# Antibody Fv substitutions against an Exiguobacterium GCN5-related N-acetyltransferase

Target: MMEITSGTTEDGQWIREQLIAYNRQHVPATLFTETEPYCFLAWDEDEQLLGGVTASYVWNHLQVHFLWVDPENRIGGTGKQLMAKIESIAEEKSCSKILLDTFSFQAPGFYEKLGFEEYGRLPDHPAEGQTQYFFVKHL

Starting heavy (HC) and light (LC) chains, each numbered sequentially: VH: EVQLVQSGAEVKKPGSSVKVSCKASGYTFTDYFMHWVRQAPGQGLEWIGEIVPKTDKTKYNQKFKDRATLTVDKSTSTAYMELSSLRSEDTAVYYCARWVDGLDPDEEDVWGQGTLVTVSS VL: DIQMTQSPSSVSASVGDRVTITCKASQSIDDDLAWYQQKPGKSPKLLIYKGNILQSGVPSRFSDSGSGTDFTLTISSLQPEDFATYFCQQENYDYSTFGGGTKVEIK

Predicted starting complex, target first:
């Protein structure tokens, strides 16, 4: 009879390592680089934070995690400039694509104007009437 | 000085097609959506669709999906709206528009001057 | 698709009057409602963008309120240049719909 038990954070790390070992047998070795995190911040002339973006370089792509622009920010183009930095990193790393997701109550059209294309959506998430969108920009 | 300048008025017969042009100037054409809206005489506004000039991706109001075609010519910064199988109820002023994006508060909402399309026998 | 029902269809008012226009969505649109002004023979002009953002150059006598399904545009003290037709608009990622319009006329 099989038993299922709760594990620790250390057990979870060990499971992750087993999966990485399996992946090495199936993914070209040239893609196994160390994951590199990125964080870029935008500042005004008075050293006030206008916004920021976080991403990770994984395999042959960048995964954008968070993009935030201060809603009180009166300087246009901050989000566009932060994403331009992301695209610059993706070019430097020879990435094939940039991935992100966003919600209907955020600004999905902003990414579409930057050349991202929807490849999926999850309707009624997180709440009824809202949608999560999944975007890709091929490089 | 952002401007959208549309082609002139047209008179069409039922069953024909019309192609309205919208030439953009004063901004980077490929950085913004282009929307198309119509207004029948004495009536409200009706969204036809939008196009992303950078990718040519389009979205349409379901009412027009089978008859409307939105395109762009990036080399001339010109958007086009073609409406086929015209009927008398398609008589309207047709507008192109570049709408405000909430992530760029200094942008202006810009509309073309409108193009009257009259469909009569 | 989301339907926008706007009322009244017209209102007669005098300079200095307070004017209230309502717009009802057929389902919740959070605060994704915009308001436009249109004068005869002219293209629409954006007054208030989504989330109650008053556009540059629009007088502070214009305001909106509401969320979910019920929204209101208010002109606190009507001026001669405010006689026009007003439209609400919802816009989401997939499409946009407009209310039927409210004509504000001189009494």
């Amino acid at each position: 009879m099989m038993e299922i038990t709760s594990g620790t954070t250390e057990d979870g790390q060990w499971i992750r390592e087993q999966l990485i070992a399996y992946n090495r047998q199936h993914v070209p070795a040239t893609l196994f680089t160390e994951t590199e995190p990125y964080c870029f911040l935008a500042w005004d002339e008075d050293e006030q934070l206008l916004g920021g973006v976080t991403a990770s370089y994984v395999w042959n792509h960048l995964q954008v995690h968070f993009l935030w622009v201060d809603p009180e920010n009166r300087i246009g183009g901050t989000g566009k400039q932060l994403m331009a930095k992301i695209e610059s990193i993706a070019e430097e790393k020879s990435c094939s694509k940039i991935l992100l997701d966003t919600f209907s109550f955020q600004a999905p059209g902003f990414y579409e104007k930057l050349g991202f294309e929807e490849y999926g959506r999850l309707p009624d998430h997180p709440a009824e009437g809202q949608t999560q969108y999944f975007f890709v920009k091929h490089l | 000085e952002v401007q959208l300048v549309q082609s002139g008025a047209e008179v069409k017969k039922p069953g024909s097609s019309v192609k309205v042009s919208c030439k953009a100037s004063g901004y980077t054409f490929t950085d913004y959506f282009m929307h198309w809206v119509r207004q029948a005489p004495g009536q409200g506004l009706e969204w036809i669709g939008e196009i992303v000039p950078k990718t040519d991706k389009t979205k349409y109001n379901q009412k027009f999906k089978d008859r409307a075609t939105l395109t762009v010519d990036k080399s001339t910064s010109t958007a086009y709206m073609e409406l086929s199988s015209l009927r008398s109820e398609d008589t309207a002023v047709y507008y192109c528009a570049r709408w405000v994006d909430g992530l760029d508060p200094d942008e202006e909402d810009v509309w073309g001057q409108g193009t009257l399309v009259t469909v009569s026998s | 698709d989301i339907q926008m029902t706007q009322s009244p269809s017209s209102v007669s008012a005098s300079v200095g009057d307070r004017v209230t226009i309502t717009c009802k969505a057929s389902q919740s649109i959070d605060d994704d409602l915009a308001w436009y002004q249109q004068k005869p023979g002219k293209s629409p002009k954006l007054l208030i963008y989504k989330g109650n953002i008053l556009q540059s150059g629009v007088p502070s006598r214009f305001s909106d309120s509401g969320s979910g399904t019920d929204f209101t545009l208010t002109i606190s003290s009507l001026q001669p240049e405010d006689f026009a037709t007003y439209f609400c608009q919802q816009e989401n990622y997939d499409y946009s719909t407009f209310g039927g319009g409210t004509k504000v006329e001189i009494k």

Every structure and outcome here is a computed prediction, and nothing has been measured.

## 1. HC K54E + HC D101Q

HC K54 grazes target K113, L114 and G115, while HC D101 forms a salt bridge with K113. What happens when both change?

Predicted affinity falls, and the start remains the working design. The mutant has no reliable pose. Losing the bridge may matter, but the two effects cannot be separated.

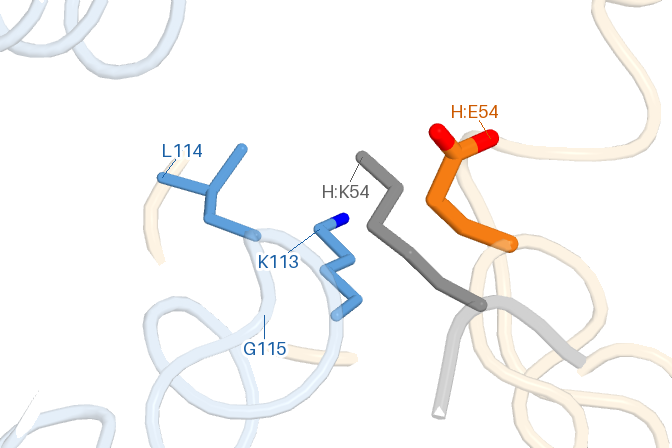
HC K54E, with the old side chain gray, the new one orange and target K113, L114 and G115 blue. In every panel, a dashed line is a polar contact in that particular model; the description keeps to bonds found in a majority of the models.

## 2. HC D31Q + HC V52R

HC D31 pairs with target K80, and HC V52 rests against target E112. How do glutamine and arginine compare?

This mutant scores far below the working design. Its placement is uncertain, so a lost charge pair and crowding by arginine are only possible explanations.

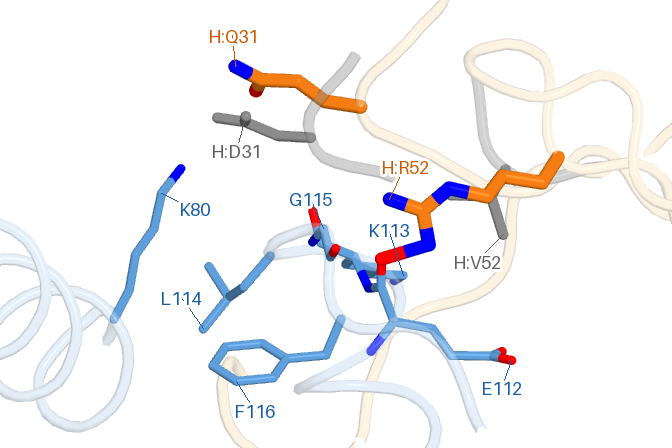
HC D31Q + HC V52R with target K80 and E112 through F116.

## 3. HC V52N + HC D101N

What if asparagines replace the valine against target E112 and the aspartate paired with target K113?

Together they are predicted to weaken binding, and no dependable pose emerges. Asparagine keeps aspartate's shape without its charge, which may contribute.

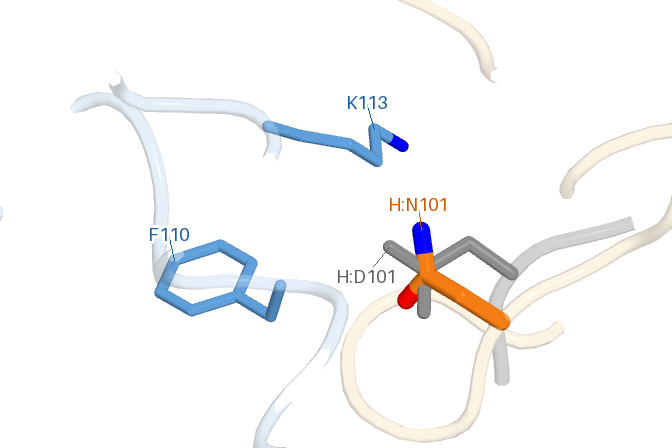
HC D101N with target F110 and K113.

## 4. HC D101G

What does removing only the side chain that bridges to target K113 do?

Predicted affinity falls sharply, and the complex cannot be modelled with confidence. Glycine probably both sacrifices contact and loosens CDR-H3.

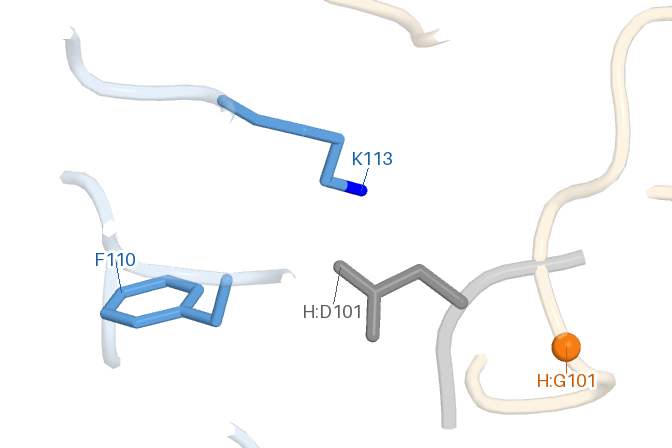
HC D101G laid onto the earlier design's pose, with target F110 and K113.

## 5. HC Y32D

HC Y32 only brushes target K113. How does aspartate fare here?

It scores above the start and becomes the working design. HC D32 lies against K113 and forms a salt bridge, the likely source of the gain. LC Y93 also picks up target E118.

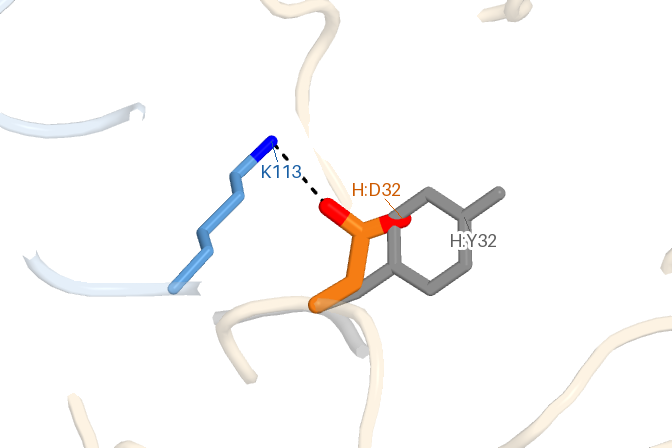
HC Y32D with target K113.

## 6. HC V52Y

Does an aromatic ring suit the valine's place against target E112?

The substitution is predicted to diminish binding. Tyrosine contacts target K113 and hydrogen-bonds to its backbone, but the packing just gained by HC D32 and LC Y93 disappears. The ring may shift the interface at a cost that new contacts elsewhere do not repay.

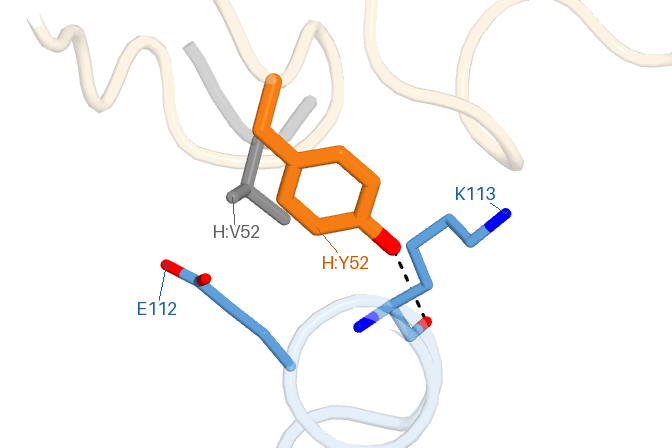
HC V52Y with target E112 and K113.

## 7. HC D31S + HC W99L

HC D31 bridges to target K80, whereas HC W99 makes no lasting target contact. What follows from shrinking both?

Predicted affinity falls. Serine only skims target K80 and K113, and leucine makes no stable contact. Either the missing bridge or altered support for CDR-H3 could be responsible.

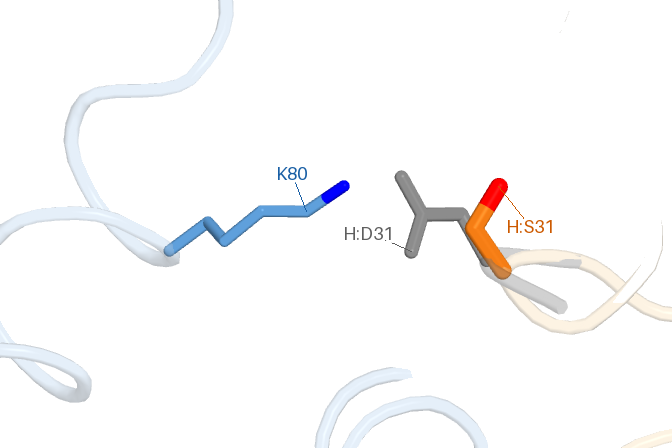
HC D31S with target K80.

## 8. HC V52W + LC Y93I

HC V52 meets target E112, while LC Y93 nestles among target P108, E112, E118, Y133 and F135. What comes of enlarging one and trimming the other?

The pair is predicted to weaken binding greatly. Tryptophan contacts target K113 and G115, and isoleucine loses E118 and F135. Crowding at one site and underfilling at the other are both plausible.

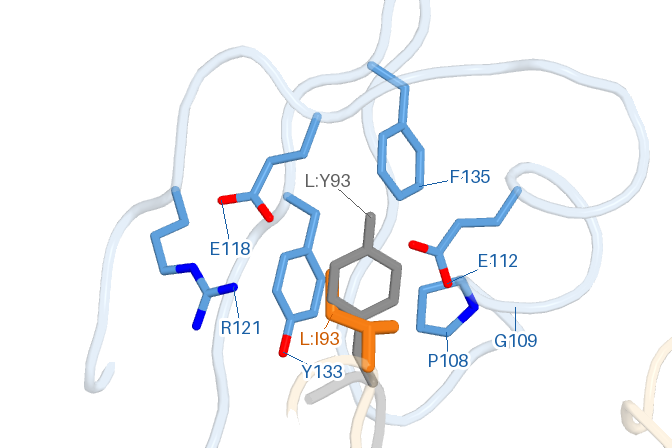
LC Y93I with target residues including P108, E112, E118, Y133 and F135.

## 9. HC G102P + HC D106G

Neither CDR-H3 residue touches the target consistently. Does changing them matter?

Predicted affinity rises sharply, and both substitutions enter the working design. Proline sits against target A107, while glycine grazes target N73, R74 and G76. HC D32 takes over HC D31's bridge to target K80. Proline may stiffen the loop while glycine permits a favorable turn, though neither is tested alone.

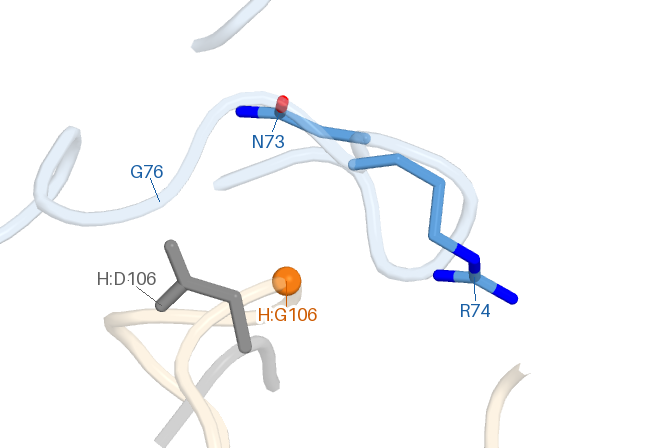
HC D106G with target N73, R74 and G76.

## 10. HC D101W + HC D104Y

HC D101 now contacts target F110 and pairs with K113. HC D104 bridges to target K80 and K113 and hydrogen-bonds to the backbone of T78, G79 and K80. How do aromatics compare?

The mutant scores far below the working design. Tryptophan finds no stable contact, and tyrosine only brushes target K80, K113 and L114. Bulky neutral rings probably cannot reproduce the small acids' polar network.

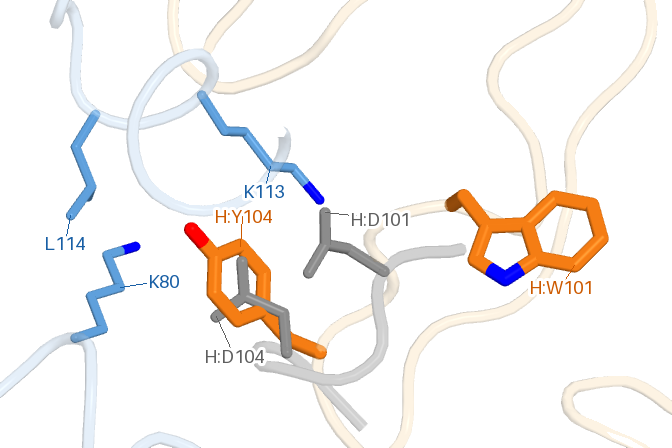
HC D101W + HC D104Y with target K80, K113 and L114, the old binder laid onto the new pose.

## 11. HC E107K

HC E107 touches target G76, hydrogen-bonds to the G77 backbone and pairs with K80. What does reversing its charge do?

The reversal is predicted to diminish binding. Lysine gives up those contacts and sits near target K113, where repulsion probably adds to the cost.

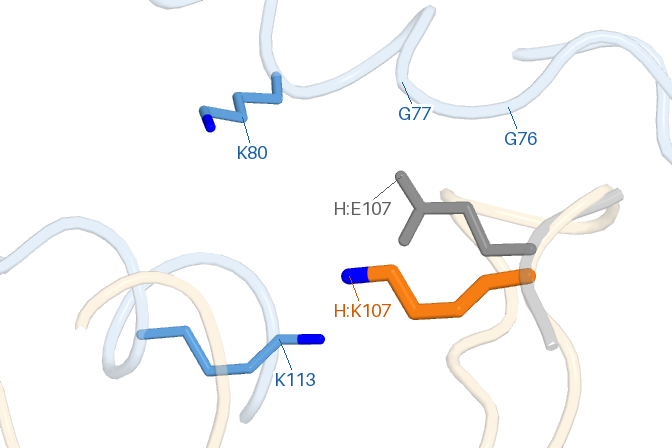
HC E107K with target G76, G77, K80 and K113.

## 12. HC F33D + LC D32N

HC F33 lies against target G109, E112 and K113, and LC D32 grazes target S104. What results from adding one acid and neutralizing another?

The pair is predicted to strengthen binding and joins the working design. LC N32 hydrogen-bonds to the S104 backbone. HC D33 contacts K113 but approaches the like-charged E112, and HC D101 loses its salt bridge. These mixed changes do not clearly explain the gain.

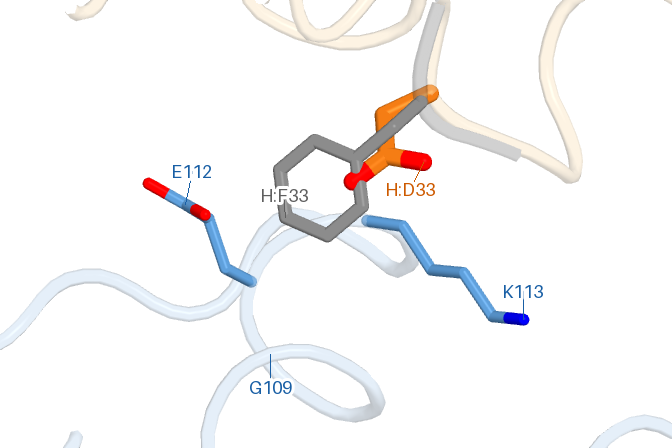
HC F33D with target G109, E112 and K113.

## 13. HC E107T + LC D94L

These acids pair with target K80 and R121, respectively. How do neutral replacements perform?

Predicted affinity falls. Threonine retains only the contact with target G76, and leucine scarcely reaches R121. The lost bridges probably outweigh gains elsewhere, including the restored HC D101 bridge.

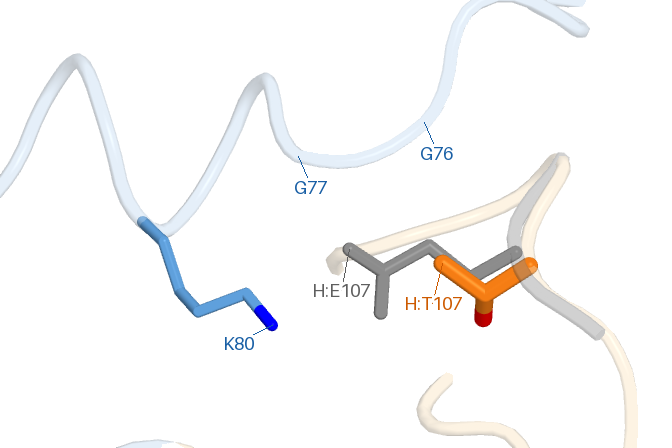
HC E107T with target G76, G77 and K80.

## 14. LC Y93W

How does a larger ring fare in the tyrosine's site among target P108, E112, E118, Y133 and F135?

Tryptophan scores below the working design. It keeps most of the packing, adds target G109 and hydrogen-bonds to E118, so the contacts leave the drop unexplained.

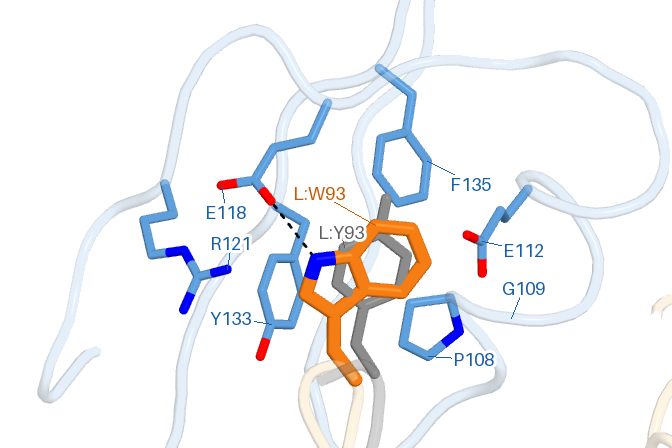
LC Y93W with target residues including P108, G109, E118, Y133 and F135.

## 15. HC D33A + LC S96V

HC D33 touches target K113 near E112, while LC S96 has no persistent target contact. What do small nonpolar residues change?

Predicted affinity is about the same, and the working design stays. Alanine only grazes K113, HC D32 gains packing there, and valine makes no lasting contact. The acid at HC 33 therefore seems dispensable.

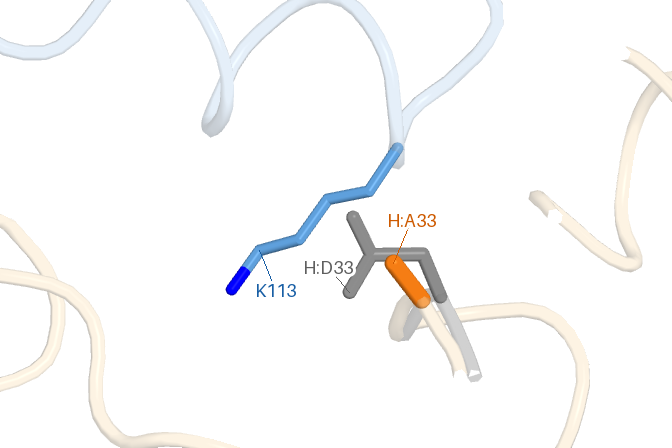
HC D33A with target K113.

## What the predictions favor

The best design is mutant 12, which carries HC Y32D + HC F33D + HC G102P + HC D106G + LC D32N and scores far above the start.

Its sequence: VH: EVQLVQSGAEVKKPGSSVKVSCKASGYTFTDDDMHWVRQAPGQGLEWIGEIVPKTDKTKYNQKFKDRATLTVDKSTSTAYMELSSLRSEDTAVYYCARWVDPLDPGEEDVWGQGTLVTVSS VL: DIQMTQSPSSVSASVGDRVTITCKASQSIDDNLAWYQQKPGKSPKLLIYKGNILQSGVPSRFSDSGSGTDFTLTISSLQPEDFATYFCQQENYDYSTFGGGTKVEIK

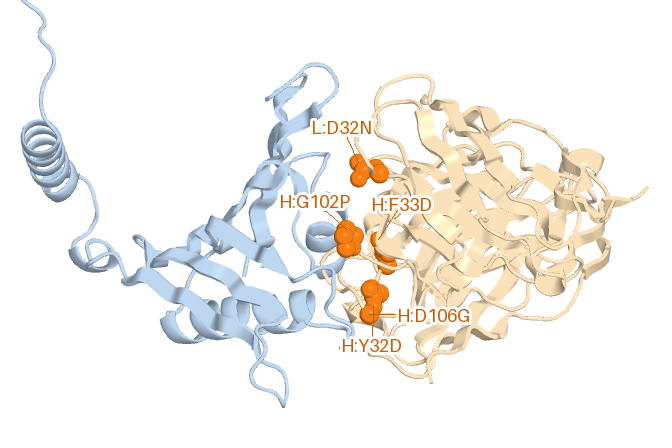
The final complex, with the target pale blue, the binder pale orange and side chains differing from the start as orange spheres.

The predictions favor acids at HC 32, 104 and 107, facing target K80 and K113. Aspartate is also preferred at HC 101, although its salt bridge is absent from the best design. HC P102 and G106 are favored as a pair, in a loop where HC L103 contacts the hydrophobic target residues L67, V69, A107, F110 and Y111.

Elsewhere, compact valine suits HC 52, and tyrosine suits LC 93. Support for HC D31, LC N32 and LC D94 comes only from paired substitutions, while HC 33 appears tolerant. The models argue against bulk at HC 52, tryptophan at LC 93, glycine at HC 101, and neutralizing or reversing the acids that face the two target lysines.